Designing a minibinder against a Fictibacillus monooxygenase

How does a small protein grip a surface where charged side chains, greasy ones and exposed backbone lie side by side? That is the problem posed by the antibiotic biosynthesis monooxygenase from Fictibacillus, at a site where helix meets strand. Binding strips water from polar groups, and the partner must repay that cost. All structures and changes in binding here are computed, not measured.

The target sequence: MENITITAILKAVKGKEDELKKVLLDVIKPSRDEEGCIEYVLHESLEDHGVFVFYETWRDEAALTMHISSAHYQNYRKNSELLIQSRKVYRLKETNNEESKFL

The starting binder, 71 residues long: NLTRRERLERLVRRVERFLRERGVEGSFKAYIDEEEYLQVEAETDSEGTDEVFEFVYDLRRELQEEEEREQ

Predicted complex (target, then binder):
Amino acid sequence: MENITITAILKAVKGKEDELKKVLLDVIKPSRDEEGCIEYVLHESLEDHGVFVFYETWRDEAALTMHISSAHYQNYRKNSELLIQSRKVYRLKETNNEESKFL
Amino acid sequence: NLTRRERLERLVRRVERFLRERGVEGSFKAYIDEEEYLQVEAETDSEGTDEVFEFVYDLRRELQEEEEREQ
């Protein structure tokens, strides 16, 4: 029913920033090719070298579950395990942006 | 043979012990995420962060090597 927005924030192990970036870039195309993927974009922090952010939108929970179960996702997690210092994921829904019109 | 989950539980306890020995237990959080990966988060601007994450890196490598031996 409702789209699920994911923000995944990854900080690279010091000295492994370029290696992490390559692994993260490699997961983009197969993720975008999934039928349930609406958006899948990798960002780099402009201020904190080695901080990367995935912004993702999935059609529903089933689509997200299929993504997490996929070979390309599992490979990205395995291949990045020693390249990341920390990984924090937020599962989000859009706030009703029209609420301010009624004040 | 221990499962991946059991190995990770032991690693979390080792991280928690490491943090206690250094008096920084309140500055970091260690846990196993929903996909069975060891996660460690710095709560704020903590001194000694490099040392903590060097230890965490060594634990992650140890786990990977153990799993590779078992294939």

The target presents basic Arg77, Lys78, Arg87 and Lys88, acidic Glu81 and hydrophobic Leu82. Each step mutates the binder and compares the result with the template, the best design so far.

1. Q: Does Gln39 to Trp make the predicted association less stable? A: Yes, far less stable. Gln39, on the binder's second strand, hydrogen-bonds to the backbone of target Arg87. With Trp, no reliable bound arrangement emerges, perhaps because the bulky ring cannot fit against the target's strand.

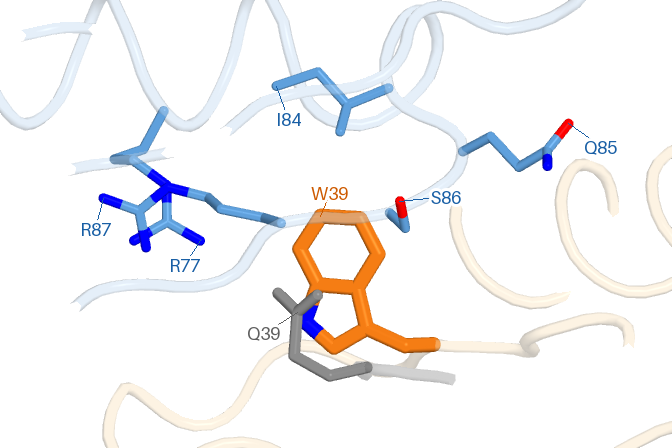
Gln39 to Trp near target Arg77 and Ile84 through Arg87, with the old side chain gray, the new one orange and target residues blue. In every panel, a dashed line is a polar contact in that particular model; only those that persist from model to model count as bonds in the text.

2. Q: Do Arg4 to Asn, Tyr57 to Glu, Arg61 to Glu and Leu63 to Arg together improve predicted binding? A: No, they bring a large regression. In the template, Arg4 on the first helix pairs with target Glu81. On the second helix, Tyr57 lies against target Lys16 and Leu82, Arg61 against Leu82, and Leu63 grazes Glu81. The variant cannot be placed with confidence. Acids may suit greasy Leu82 poorly, but no mutation is isolated.

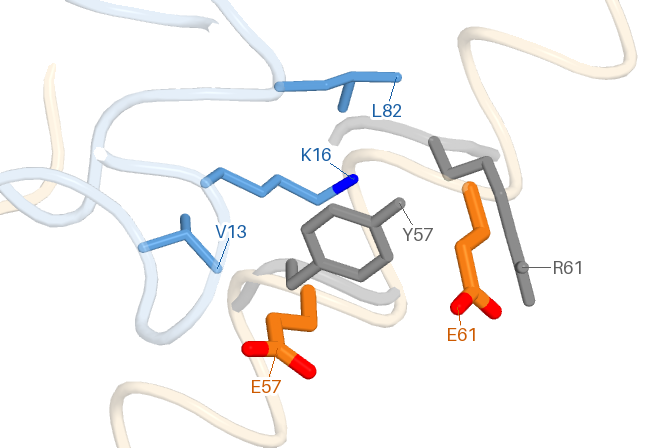
Tyr57 to Glu and Arg61 to Glu, laid onto the template's pose, near target Val13, Lys16 and Leu82.

3. Q: Is predicted binding lower or higher after Tyr37 to Phe, Glu41 to Arg, Phe53 to Tyr and Gln64 to Arg? A: Lower. Phe37 still covers target Arg77 and Glu81 but lacks the hydrogen bond to the Lys78 backbone. Tyr53 stays against target Gln85, and Arg64 adds bonds to Lys78 and Glu81. On the second strand, Arg41 turns a salt bridge with target Lys88 into a meeting of like charges, a plausible but unproven cause.

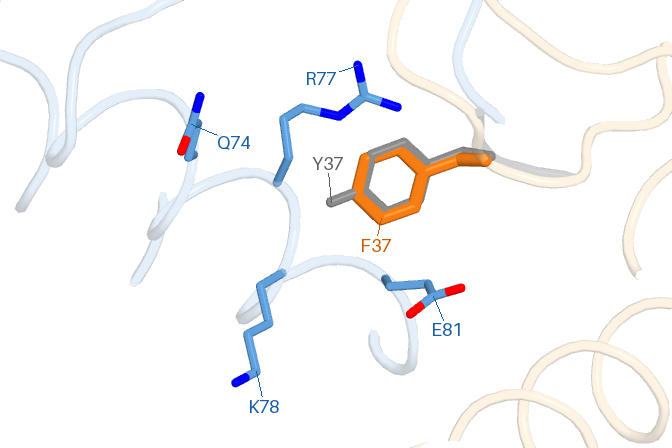
Tyr37 to Phe beside target Gln74, Arg77, Lys78 and Glu81.

4. Q: Does Arg60 to Val destabilize the modelled complex? A: Yes, it becomes less stable. From the second helix, Arg60 hydrogen-bonds to the backbone of target Ile84 and Gln85. Val can only rest against Leu82. Contacts shift elsewhere, including a new salt bridge from binder Asp45 to target Lys11, but apparently do not replace those backbone bonds.

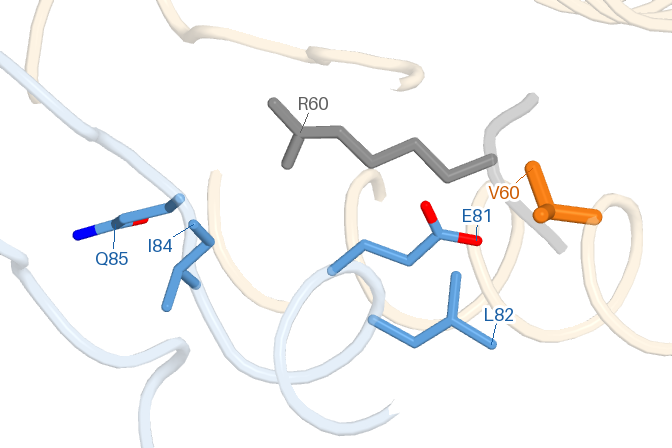
Arg60 to Val among target Glu81, Leu82, Ile84 and Gln85.

5. Q: Does Gln64 to Arg, on its own, improve predicted binding? A: Yes, an improvement, and this becomes the template. Gln64, on the second helix, simply leans on target Leu82. Arg keeps that contact, forms a salt bridge with Glu81 and hydrogen-bonds to the Lys78 backbone. Its long stem and charged tip seem well matched to this mixed patch.

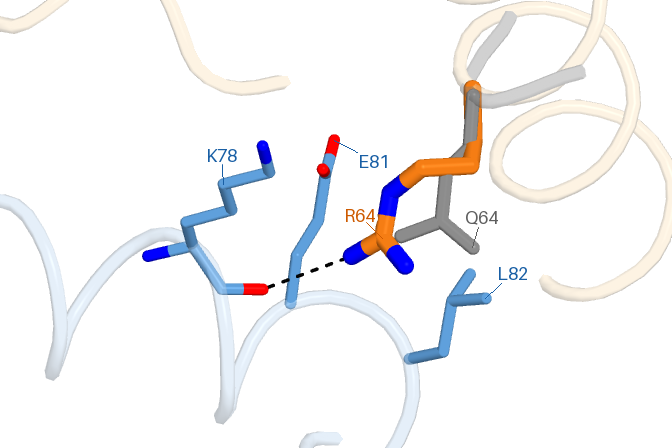
Gln64 to Arg beside target Lys78, Glu81 and Leu82.

6. Q: Is binding expected to be lower or higher after Arg5 to Glu, Gln39 to Glu, Ala42 to Lys and Asp58 to Arg? A: Lower. Glu39 preserves the bond to the backbone of target Arg87, and the other positions make no lasting target contact before or after. Salt bridges from binder Arg4 to target Glu81 and binder Asp50 to target Lys14 disappear, though we cannot say which mutation is responsible.

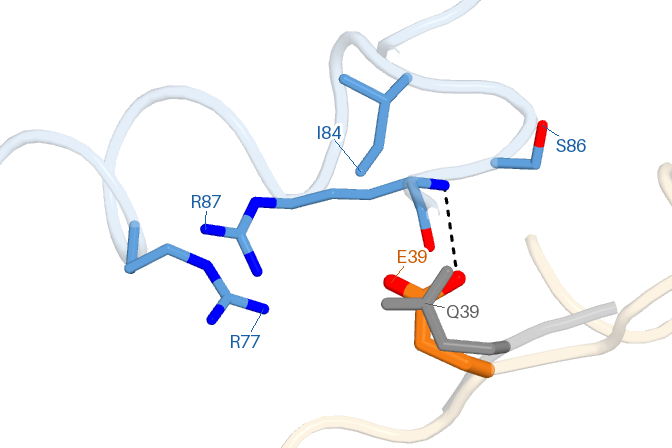
Gln39 to Glu near target Arg77, Ile84, Ser86 and Arg87.

7. Q: Does Phe53 to Tyr alone make the predicted association less stable? A: Yes, stability falls. Either ring, on the second helix, sits against target Gln85, so the local contact does not explain it. Farther away, binder Arg4, Glu35 and Gln39 lose polar links to target Glu81, Tyr73 and Arg87, respectively.

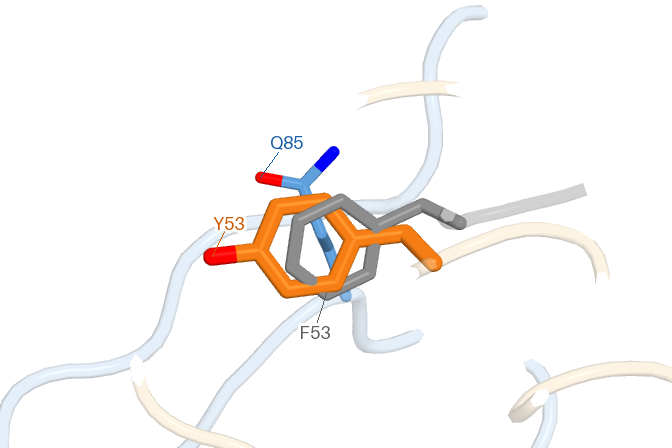
Phe53 to Tyr next to target Gln85.

8. Q: Is the Glu35 to Val variant a predicted improvement? A: No, a regression. Glu35, in the loop between the binder's strands, touches target Ile68 and Tyr73, hydrogen-bonds to Tyr73 and pairs with Arg77. Val nestles against Tyr73 and Arg77 but can form neither polar link, and the salt bridge from binder Glu41 to target Lys88 also goes. This basic corner probably prefers an acid.

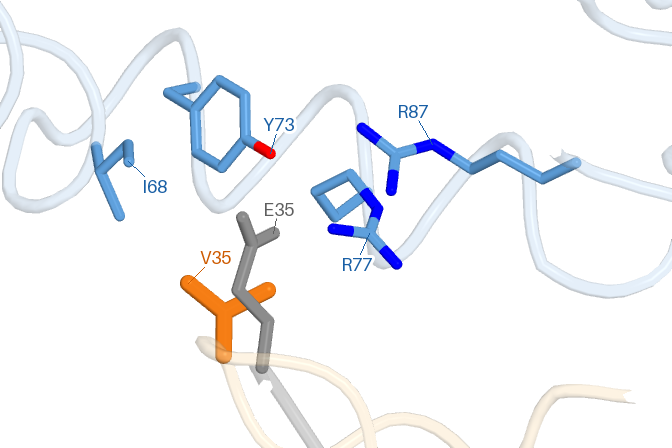
Glu35 to Val among target Ile68, Tyr73, Arg77 and Arg87.

9. Q: Is computed binding lower or higher after Tyr31 to Phe, Glu35 to Gln, Glu41 to Arg and Arg64 to Lys? A: Much lower. Position 31, on the first strand, only brushes the target with either ring. Neutral Gln35 loses the bonds to target Tyr73 and Arg77, Arg41 again faces positive Lys88, and Lys64 scarcely reaches Lys78, Glu81 and Leu82. Several losses coincide, so their shares are unknown.

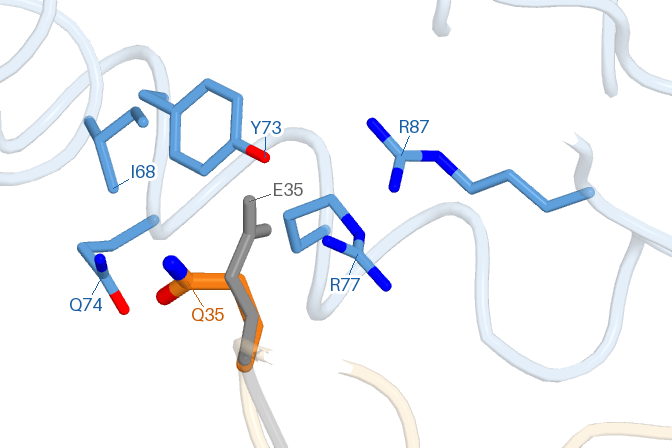
Glu35 to Gln near target Ile68, Tyr73, Gln74, Arg77 and Arg87.

10. Q: Does Arg60 to Glu make the modelled association less stable? A: Yes, by a wide margin, leaving no trustworthy docked structure. Glu cannot donate the hydrogen bonds that Arg gives to the backbone of target Ile84 and Gln85. It would also bring negative charge near target Glu81, which may be why it fares worse than Val did.

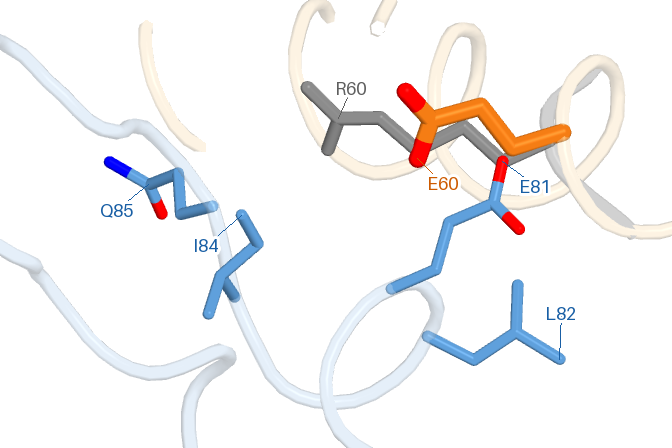
Arg60 to Glu, laid onto the template's pose, near target Glu81, Leu82, Ile84 and Gln85.

11. Q: Does Asp45 to Leu improve predicted binding? A: No, it is a regression. Neither side chain holds a steady target contact from this loop. Binder Arg4 loses its salt bridge to target Glu81, while a little packing is gained elsewhere. The contacts offer no clear explanation.

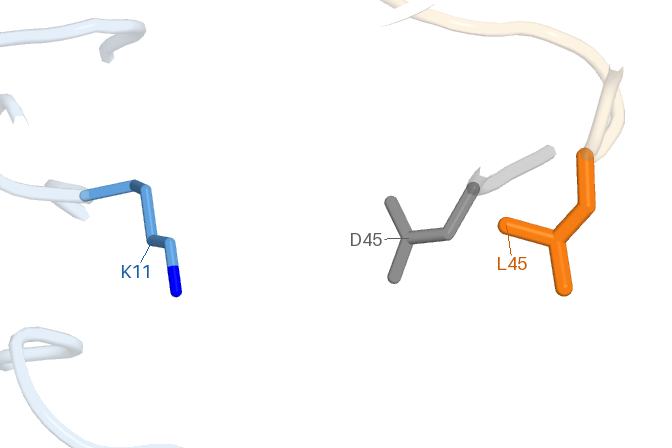
Asp45 to Leu, with target Lys11.

12. Q: Is predicted binding lower or higher after Phe53 to His, Tyr57 to Ile, Arg60 to Lys and Arg64 to Tyr? A: Far lower. Along the second helix, His53 adds a bond to the backbone of target Gln85, and Ile57 trades Lys16 for Val13 while keeping Leu82. Lys60 and Tyr64 both engage target Glu81, but the arginines' bonds to the backbone of Ile84, Gln85 and Lys78 are gone. That loss may matter most, although these mutations are not tested separately.

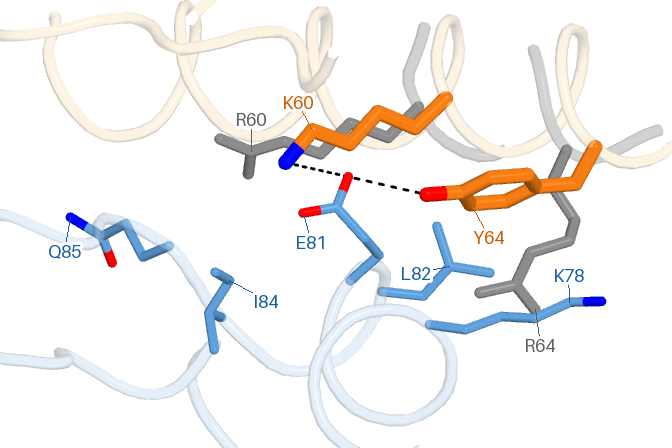
Arg60 to Lys and Arg64 to Tyr beside target Lys78, Glu81, Leu82, Ile84 and Gln85.

13. Q: Does Tyr37 to Phe alone destabilize the predicted complex? A: No, stability is about the same, and the template keeps Tyr. Both rings lie on target Arg77 and Glu81 from the second strand, and Phe also touches Lys78. The hydroxyl's bond to the Lys78 backbone comes and goes between models, suggesting that the ring does most of the work.

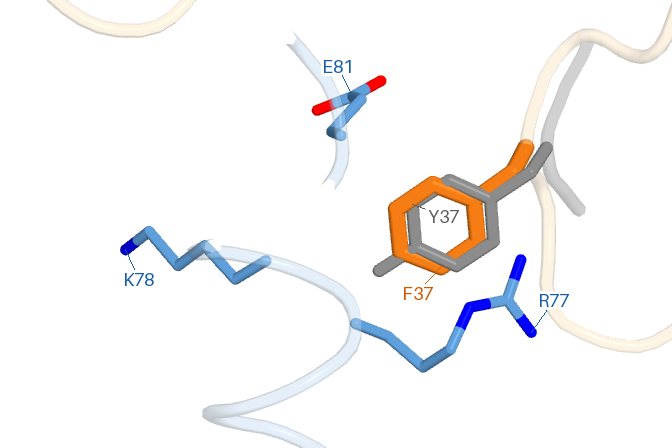
Tyr37 to Phe against target Arg77, Lys78 and Glu81.

14. Q: Do Glu35 to Asp, Glu43 to Leu, Phe53 to Tyr and Tyr57 to His together improve predicted binding? A: Yes, and all four enter the template. Asp35 gives up target Ile68, keeps the bonds to Tyr73 and Arg77, and adds a salt bridge to Arg87. His57 leaves target Lys16 but stays on Leu82 and hydrogen-bonds to its backbone. Loop position 43 remains out of steady contact, and Tyr53 still meets target Gln85. Binder Arg60 loses its Gln85 bond but gains packing on Glu81, which binder Arg4 releases. Asp35 and His57 are plausible contributors, yet the credit belongs to the set, especially as Tyr53 alone was unfavorable.

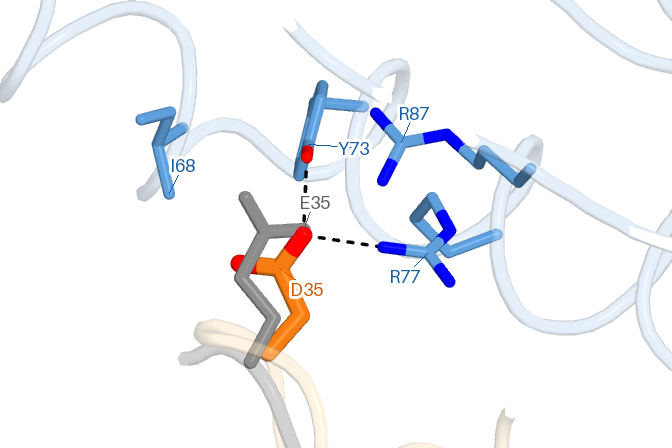
Glu35 to Asp among target Ile68, Tyr73, Arg77 and Arg87.

15. Q: Is binding expected to be lower or higher after Asn1 to Gly? A: Neither; it is essentially the same, and Asn stays. The binder's first residue has no persistent target contact in either form, so there is probably little to gain or lose.

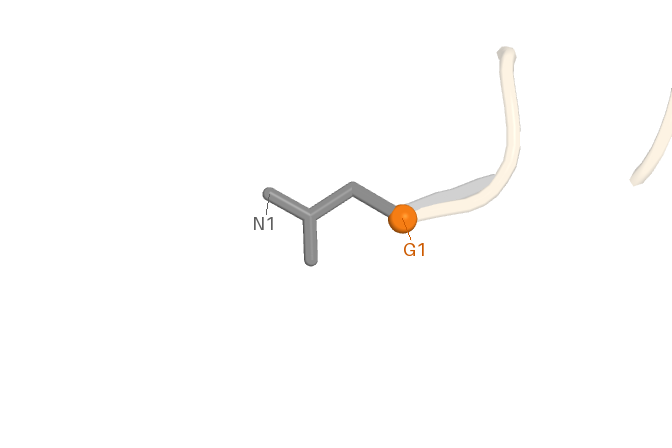
Asn1 to Gly, with no target residue close enough to draw.

16. Q: Does Tyr37 to Asp make the predicted association less stable? A: Yes, far less, with no dependable bound structure. Tyr37 spreads across target Arg77, Lys78 and Glu81 and bonds to the Lys78 backbone. Short, charged Asp cannot cover that surface and may repel Glu81. Since Phe is tolerated, losing the ring is a likelier cause than losing the hydroxyl.

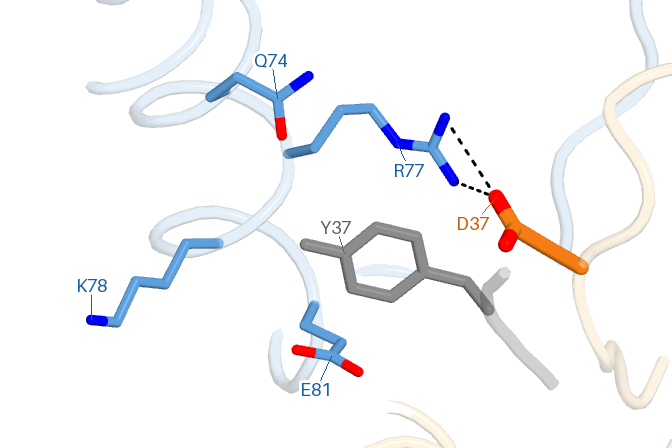
Tyr37 to Asp near target Gln74, Arg77, Lys78 and Glu81.

The best design overall is the template from step 14, carrying Glu35 to Asp, Glu43 to Leu, Phe53 to Tyr, Tyr57 to His and Gln64 to Arg. It is predicted to bind far better than the start, through a confidently modelled interface.

Its sequence: NLTRRERLERLVRRVERFLRERGVEGSFKAYIDEDEYLQVEALTDSEGTDEVYEFVHDLRRELREEEEREQ

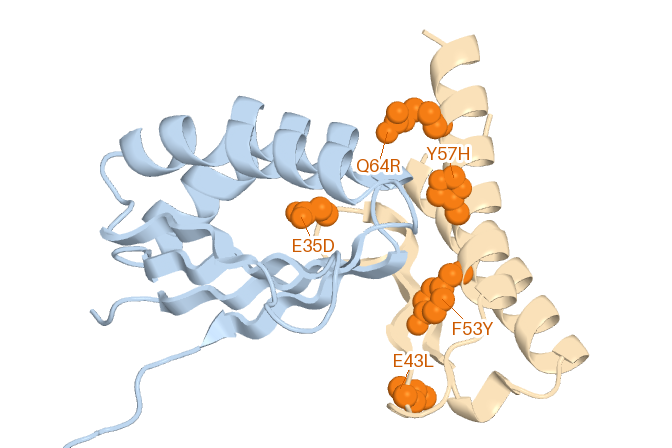
The whole final complex, with the target pale blue, the binder pale orange and side chains that differ from the start as orange spheres.

So what does this target want? The predictions favor acids facing its basic residues: binder Asp33 and Asp35 at Arg77, Glu34 and Asp35 at Arg87, Glu41 at Lys88 and Asp50 at Lys14. They favor an aromatic ring at binder position 37, over target Arg77, Lys78 and Glu81. They also favor arginines at binder positions 60 and 64, which reach the backbone of target Ile84 and Lys78 while flanking Glu81. Binder His57 on target Leu82 and Tyr53 on Gln85 complete the face, though they are supported only in combination.

The predictions discourage Trp at binder position 39, Asp at 37, Val or Glu at 60, and removing the charge at 35. Less certainly, they warn against a positive charge opposite target Lys88 and against trading the arginines for lysine.